The target was a bacterial toxin of the BrnT family, and the binder was a 115-residue nanobody. The site was a stretch of the toxin's β-sheet with its neighbouring loops and helices, a surface that mixed exposed backbone, hydrophobic side chains and acidic groups.

Target sequence: MRFEWDPGKATANLKKHGVSFEEAKTVFYDEFAVQFFDDAHSGQEDRFIMLGMSSEANLLVVCHCEREGEDVVRIISARKATKSETRHYSGG

Starting nanobody: QLQLVESGGGLVQAGGSMRLSCAASRNVSDWRMGWHRQAPGKQRELVAKILHSLTEAADSVKGRFTISRDNTKNTVYLQMNSLKVEDTAVYYCAAPSLYRGDAYWGQGTQVTVSS

Backbone model:
């Protein structure tokens, strides 16, 4: 699994949300992470949400798409989960 | 795009067993996948769900139905044992949406349990 992103978007995301894309990619190694389809942002390409714990012990919502089949994860945005979103992580 | 295709349904006598399959068009190993069913004139209800190694079955089928998956085949299974006429329904595989509950459904597979 390889990761890519737009460096300009990564800089903007860090400024806006306080989350680096380097941290966001660590969510993809959380064995308890949960993935969802991103209905709100899927248009030309399917977009997904990964809800998971980062290496910094933050529960993150990471919006991403896939390239080269499922071999490349492109990170689009990342932020901390809201209280209501936290429920999806451990109990469903 | 995510596609879910259910198979394995059909006619079975009460007390019998049947295994349903849900083939996903992509890796769903990190998805909370579920089986639901809808009997004629009834609301769709959750039957079983799986997330990673954690499984749960609805009380009405607990001990009789087991959900499982094979991540190498992107396939989720529902093993149904000790079938009852009340289990007659269309069975759907479902994948989650964060904001809309269960957002994606297959076309369904009919299970008919005869007495």
């Amino acid at each position: 699994m390889r990761f890519e992103w737009d460096p300009g978007k990564a800089t903007a995301n860090l400024k806006k949300h306080g989350v680096s894309f380097e941290e966001a990619k660590t969510v993809f190694y959380d064995e308890f992470a949960v993935q969802f389809f991103d209905d709100a942002h899927s248009g030309q390409e399917d977009r997904f949400i990964m809800l998971g714990m980062s290496s910094e012990a933050n529960l993150l919502v990471v919006c991403h798409c896939e390239r080269e089949g499922e071999d490349v994860v492109r990170i689009i945005s990342a932020r901390k989960a809201t209280k209501s979103e936290t429920r999806h992580y451990s109990g469903g | 795009q995510l596609q879910l295709v259910e198979s394995g349904g059909g006619l079975v006598q009460a007390g019998g067993s049947m295994r349903l399959s849900c083939a996903a068009s992509r890796n769903v190993s990190d998805w909370r996948m579920g089986w639901h069913r809808q009997a004629p004139g009834k609301q769709r209800e959750l039957v079983a769900k799986i997330l990673h190694s954690l499984t749960e079955a609805a009380d009405s089928v607990k001990g009789r139905f087991t959900i499982s998956r094979d991540n190498t085949k992107n396939t989720v299974y529902l093993q149904m044992n000790s079938l009852k006429v009340e289990d007659t329904a269309v069975y759907y595989c479902a994948a989650p949406s964060l904001y809309r509950g269960d957002a994606y459904w297959g076309q369904g597979t009919q299970v008919t349990v005869s007495s």

Residues are numbered sequentially along each chain, with no antibody numbering scheme. Every structure and outcome here was computed rather than measured. Each step was made on the best design so far, called the template, and compared with it.

The first step, D30K, gave a binder predicted to be far tighter than the starting design. In the binder's CDR1, Asp30 had made a backbone-to-backbone hydrogen bond with target Gln35. Lys30 kept it, added a hydrogen bond to the backbone of the target's own Asp30, and lay against target Met50. A long, positive side chain probably suited this acidic neighbourhood better than a short, negative one. D30K was carried forward.

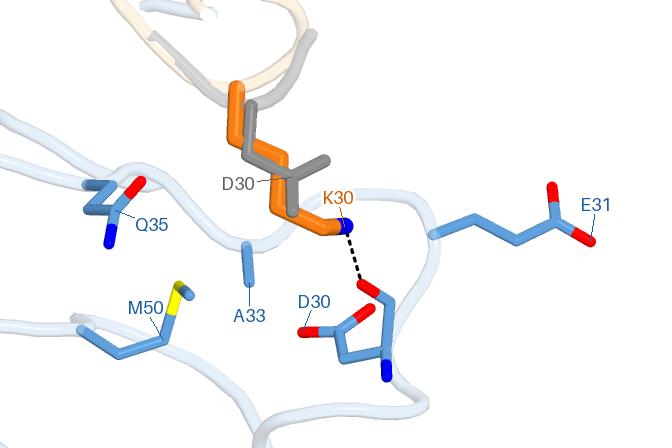
D30K is shown with target Asp30, Gln35 and Met50, with the old side chain in gray, the new one in orange and target residues in blue. Here and below, any dashes link polar atoms that lie close in one sampled model; the discussion ignores those that don't recur across predictions.

Carrying R32T, the binder was predicted to be greatly impaired relative to the template. Arg32 in CDR1 had hydrogen-bonded to the backbone of target His88. Thr32 instead touched target Val34 and bonded to the Gln35 backbone, with the whole nanobody in a different pose. The loss may therefore reflect that rearrangement more than any single bond.

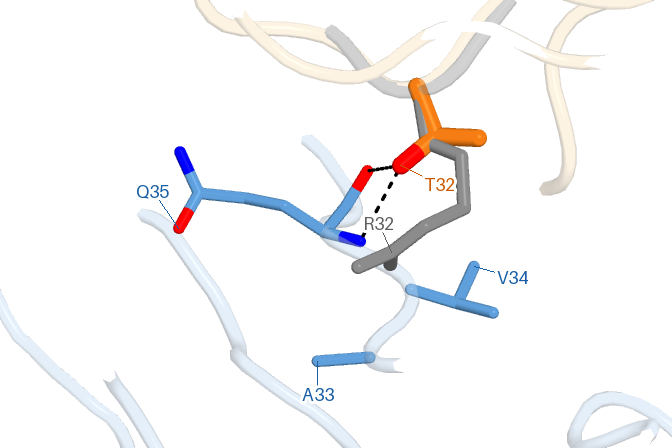
R32T is shown near target Ala33, Val34 and Gln35, with the old binder laid onto the new pose.

Checked in silico, W31L+H52Y looked like a downgrade. Binder Trp31 had contacted target Gln35, Phe37 and Phe48, whereas Leu31 reached only Gln35 and Phe36. In CDR2, His52 had rested against target Phe32 and bonded to the backbone of Phe32 and Ala33, but Tyr52 found no lasting partner. The pose also shifted, and binder Arg26 lost its salt bridge to target Glu66. Either substitution could have been responsible.

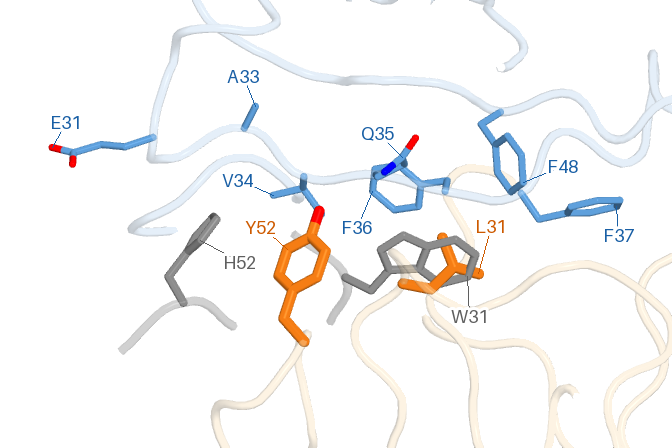
W31L+H52Y is shown with target Ala33, Gln35, Phe36, Phe37 and Phe48.

Next to the template, the K30V+R32Y variant was predicted to bind far worse. Binder Val30 kept the backbone pairing with target Gln35, but lost the lysine's contacts with target Asp30 and Met50, as might be expected of a short side chain with no hydrogen-bond donor. Binder Tyr32 retained the bond to the target His88 backbone and leaned against Val34, Phe36 and His88. This step alone could not divide the cost between the two substitutions.

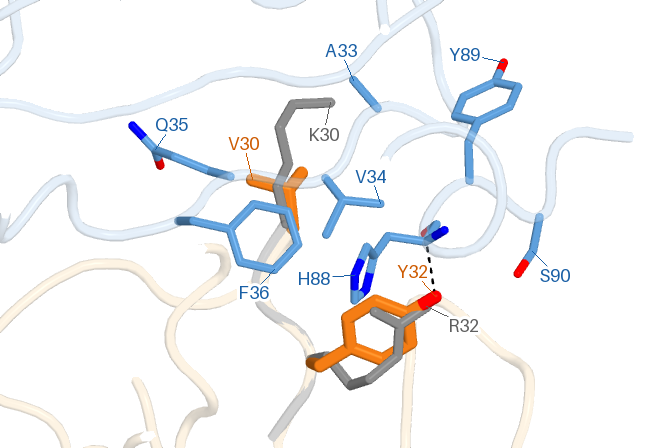
K30V+R32Y is shown with target Val34, Gln35, Phe36 and His88.

Following R100H, the modelled complex showed essentially unchanged binding. Arg100 in CDR3 had formed a salt bridge with target Asp39, and His100 made no persistent contact. The bridge apparently contributed little, as is common for charge pairs that compete with water. The template kept its arginine.

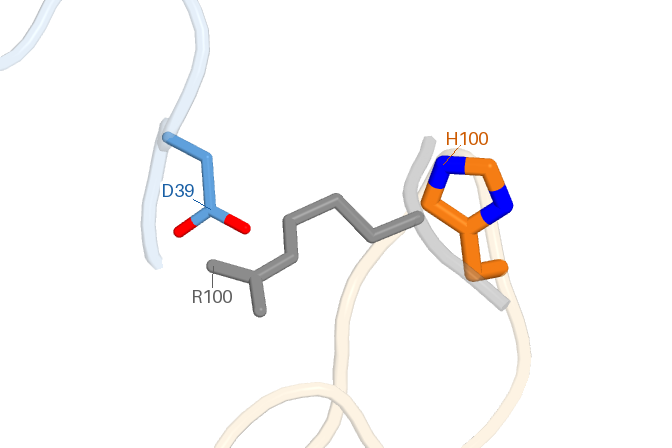
R100H is shown beside target Asp39.

With H52I in place, the target was predicted to be engaged far more weakly than by the template. Binder Ile52 still touched target Phe32, but the hydrogen bonds to the backbone of Phe32 and Ala33 were gone. Histidine offers ring nitrogens for such bonds, while isoleucine offers only hydrocarbon. Because this substitution came alone, it suggested that the polar contacts were much of what made His52 valuable.

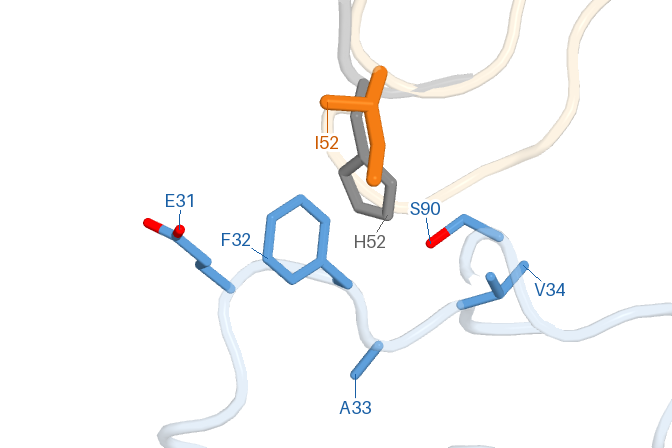
H52I is shown with target Glu31, Phe32 and Ala33.

R32Y on its own gave a binder expected to be looser than the template. Binder Tyr32 again preserved the bond to the target His88 backbone and added contact with Val34, Phe36 and His88, so the contacts did not explain the decline. The penalty was smaller than that of K30V+R32Y on the same template, which implied that replacing Lys30 with valine had carried its own cost.

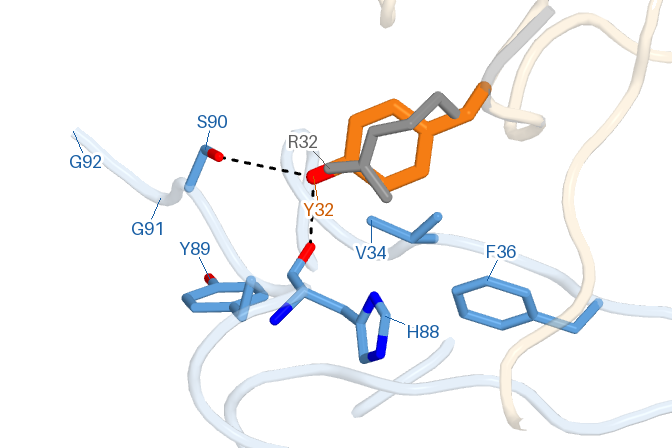
R32Y is shown with target Val34, Phe36, His88 and Tyr89.

Carrying W31M, the binder showed improved predicted binding over the template. Binder Met31 gave up the tryptophan's hydrogen bond to target Gln35, but still touched Gln35, Phe37 and Phe48 and also reached Phe36. A flexible, unbranched side chain may have fitted among these rings more easily than a rigid indole. Nearby, binder Leu2 and Arg26 settled against target Phe37, while Arg26 let go of target Phe48 and Glu66. W31M joined D30K in the template.

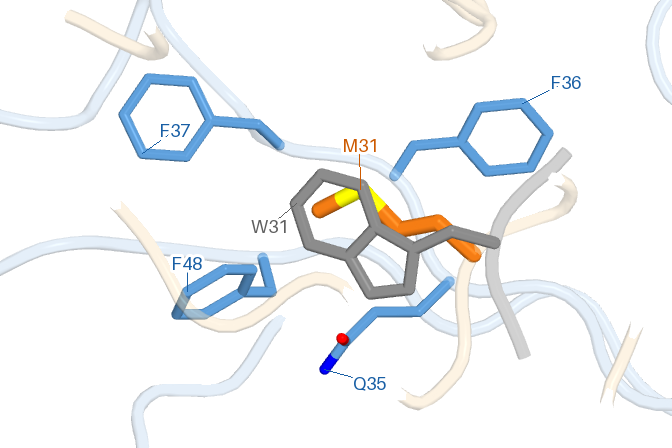
W31M is shown among target Gln35, Phe36, Phe37 and Phe48.

In the computed comparison, M31L+H52L looked like a large downgrade. Binder Leu31 lost the methionine's contacts with target Phe37 and Phe48, and binder Leu52 kept none of the histidine's hold on the target loop from Glu31 to Ala33. The backbone bond between binder Lys30 and target Gln35 also disappeared. The result echoed H52I, although the share due to each leucine remained unknown.

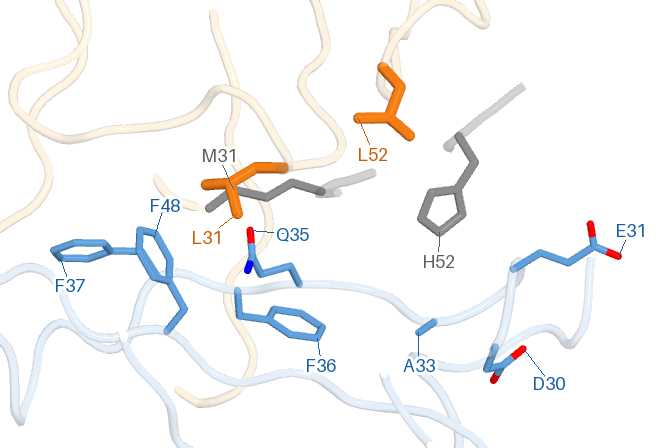
M31L+H52L is shown with target Glu31, Ala33, Gln35, Phe37 and Phe48.

Set beside the template, the S97V variant was predicted to bind about equally well. At this CDR3 position, serine and valine alike only grazed target Phe36 and His88, so the added hydrocarbon probably had little to cover. Hydrogen bonds from binder Asn27 to target Glu66 and from binder Tyr99 to target Glu85 were lost without evident cost. Ser97 stayed.

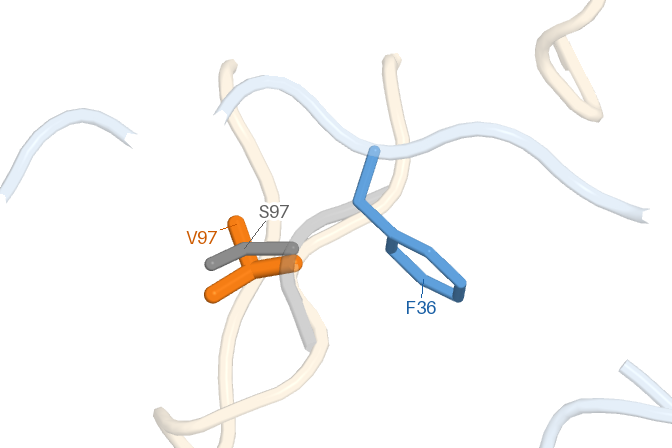
S97V is shown beside target Phe36.

Following Y99F+Y104P, the complex showed weaker predicted binding. Binder Tyr99 had lain against target Ile49 and Glu85 and hydrogen-bonded to Arg79 and Glu85, whereas Phe99, lacking the hydroxyl, merely brushed target Asp38. Binder Pro104 touched target Phe37 in place of the tyrosine's hydrogen bond and contact with Asp39. The pose shifted too. Losing polar anchors at two CDR3 positions was a plausible cause, but neither substitution was isolated.

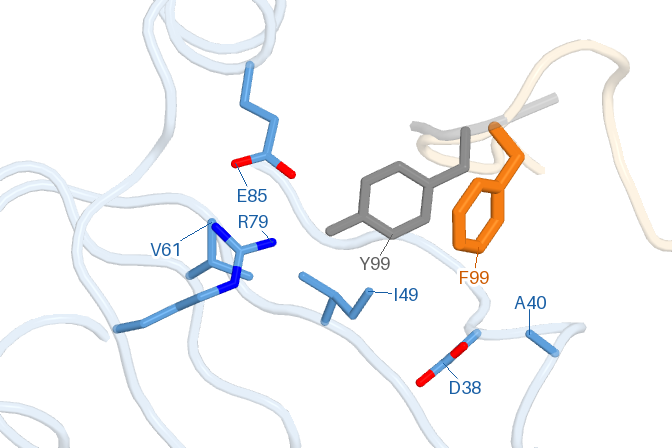
Y99F is shown with target Asp38, Ile49, Arg79 and Glu85.

With N27H in place, the modelled target was engaged about as well as by the template. His27 in CDR1 reproduced the asparagine's hydrogen bonds to target Glu66 and Glu70, and binder Arg32 gained one to the backbone of target Tyr89. Both side chains can donate hydrogen bonds, which probably made them interchangeable here. The substitution was not adopted.

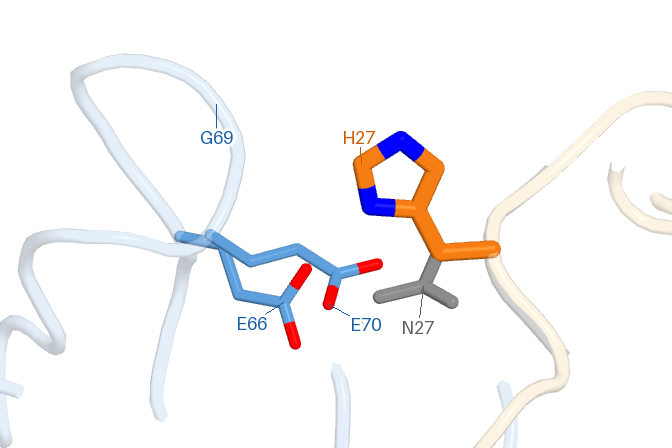
N27H is shown with target Glu66, Gly69 and Glu70.

L98G+Y99F gave a binder predicted to be tighter than the template. Binder Leu98 had occupied a patch formed by target Phe36, Ile49, Glu85 and His88. As the pose shifted, binder Phe99 took over that patch, extended to Val61 and made a backbone hydrogen bond to His88, while Gly98 paired its backbone with that of target Phe37. Glycine's conformational freedom may have let the loop approach the strand and seat the ring, which would explain why Phe99 sat so differently when Leu98 was still present. Neither substitution could claim the gain alone, and both were carried forward.

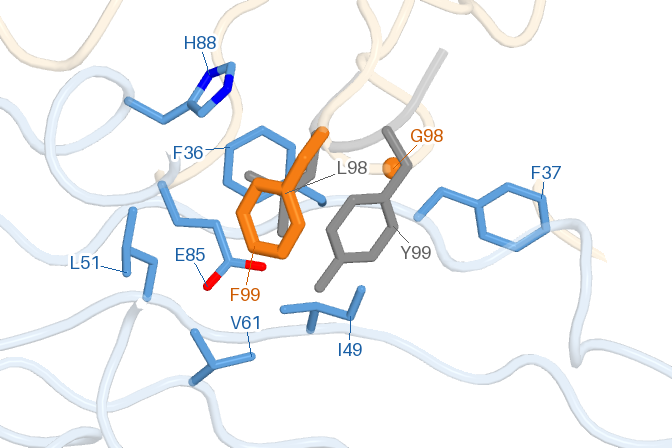
L98G+Y99F is shown with target Phe36, Phe37, Ile49, Val61, Glu85 and His88.

Carrying K30R+A103G, the binder was computed to be impaired relative to the new template. Binder Arg30 kept the contacts with target Gln35 and Met50, but bonded to the backbone of target Phe28 instead of Asp30. Binder position 103 made no stable contact in either form, while binder Pro96 lost its backbone bond to target Phe37. The bulkier charged group or a floppier CDR3 could each have been the cause.

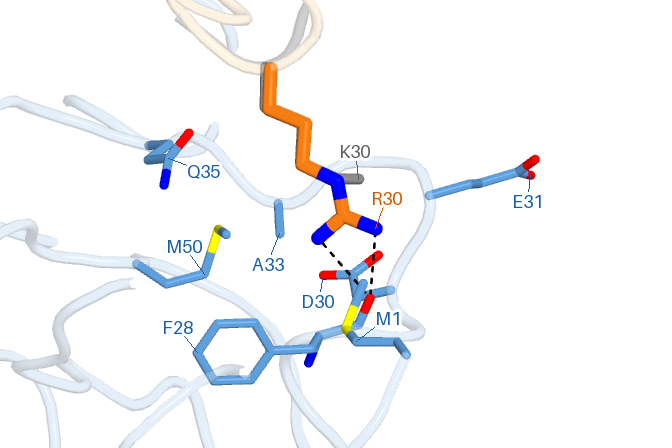
K30R is shown with target Phe28, Asp30, Gln35 and Met50.

Next to the template, the R26K+G98R variant was expected to bind worse. Binder Lys26 preserved the arginine's contacts with target Gln35, Phe48 and Glu66 and also touched Glu70. Binder Arg98 kept the backbone bond to target Phe37, adding a salt bridge to Asp38 and contact with Ala40. These contacts did not account for the decline, though replacing glycine might have strained the loop.

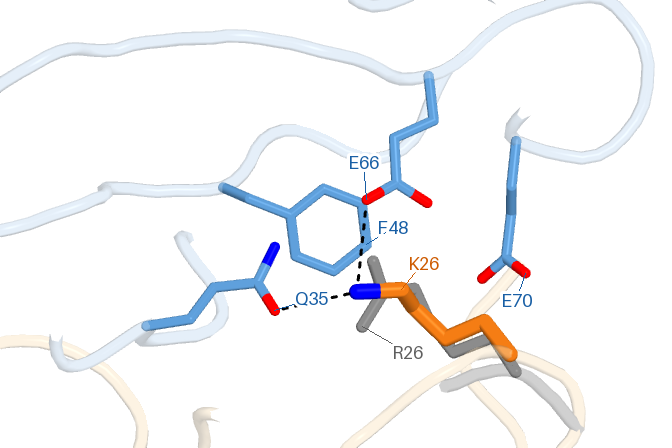
R26K is shown with target Gln35, Phe48, Glu66 and Glu70.

Following R32E, predicted binding was about the same. Binder Glu32 lost the bond to the target His88 backbone and formed nothing durable in its place, and binder Leu51 parted from target Ser90. On this template, then, neither that bond nor the positive charge seemed necessary. The earlier penalties for threonine and tyrosine may have arisen from what those residues introduced, or from the older template. Arg32 was retained.

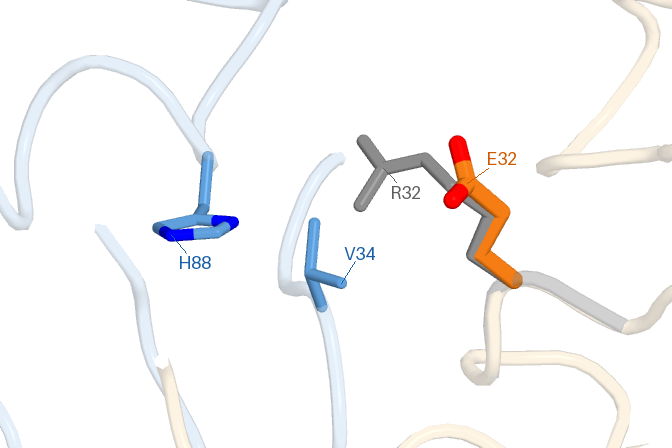
R32E is shown near target Val34 and His88.

With L54F in place, the target was predicted to be held about as well as by the template. Neither leucine nor phenylalanine at this CDR2 position made sustained contact with the toxin, which probably explained the indifference. Binder Leu51 again lost touch with target Ser90, and the template was left unchanged.

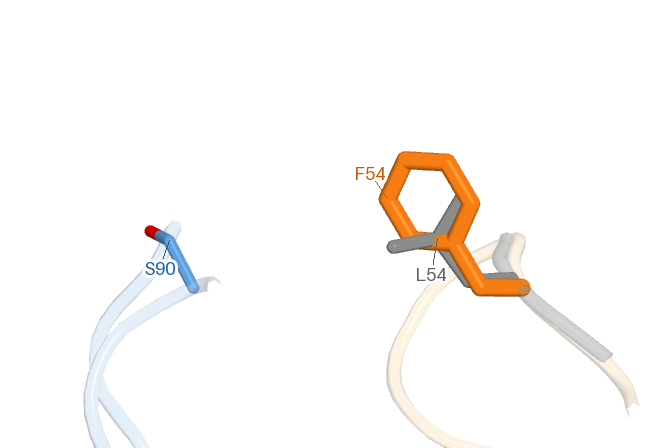
L54F is shown with target Ser90.

The best design overall was D30K+W31M+L98G+Y99F. It ranked far above the starting nanobody in predicted binding, and its interface was modelled with confidence.

Final sequence: QLQLVESGGGLVQAGGSMRLSCAASRNVSKMRMGWHRQAPGKQRELVAKILHSLTEAADSVKGRFTISRDNTKNTVYLQMNSLKVEDTAVYYCAAPSGFRGDAYWGQGTQVTVSS

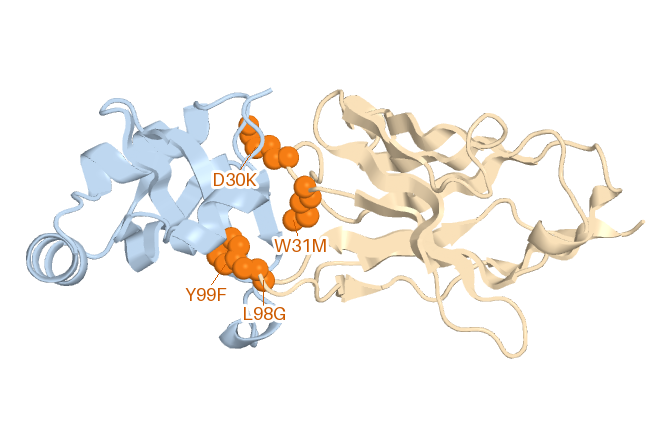
The whole final complex is shown with the target in pale blue, the binder in pale orange and the side chains that differ from the start as orange spheres.

Taken together, the predictions favored a binder that hydrogen-bonded to the target's backbone from Asp30 to Phe37 while covering the hydrophobic residues alongside. In CDR1 they favored lysine at position 30, long enough to reach the target Asp30 backbone and lie against Met50, and a flexible methionine at position 31, next to target Gln35 and Phe48. In CDR2 they favored histidine at position 52, bonding to the target backbone at Phe32 and Ala33. In CDR3 they favored Gly98 and Phe99 as a pair, the first meeting the target Phe37 backbone and the second filling the patch around Phe36, Ile49, Val61 and His88.

Binder positions 27, 54, 97 and 100 each tolerated the one substitution tried, as position 32 tolerated glutamate. The predictions argued against aspartate or valine at binder position 30, a purely hydrophobic side chain at 52 and, at least on the earlier template, threonine or tyrosine at 32. Leucine at 31, arginine at 30 or 98 and proline at 104 appeared only in losing pairs, so the case against them was less certain. Extra contacts alone were no assurance of better predicted binding.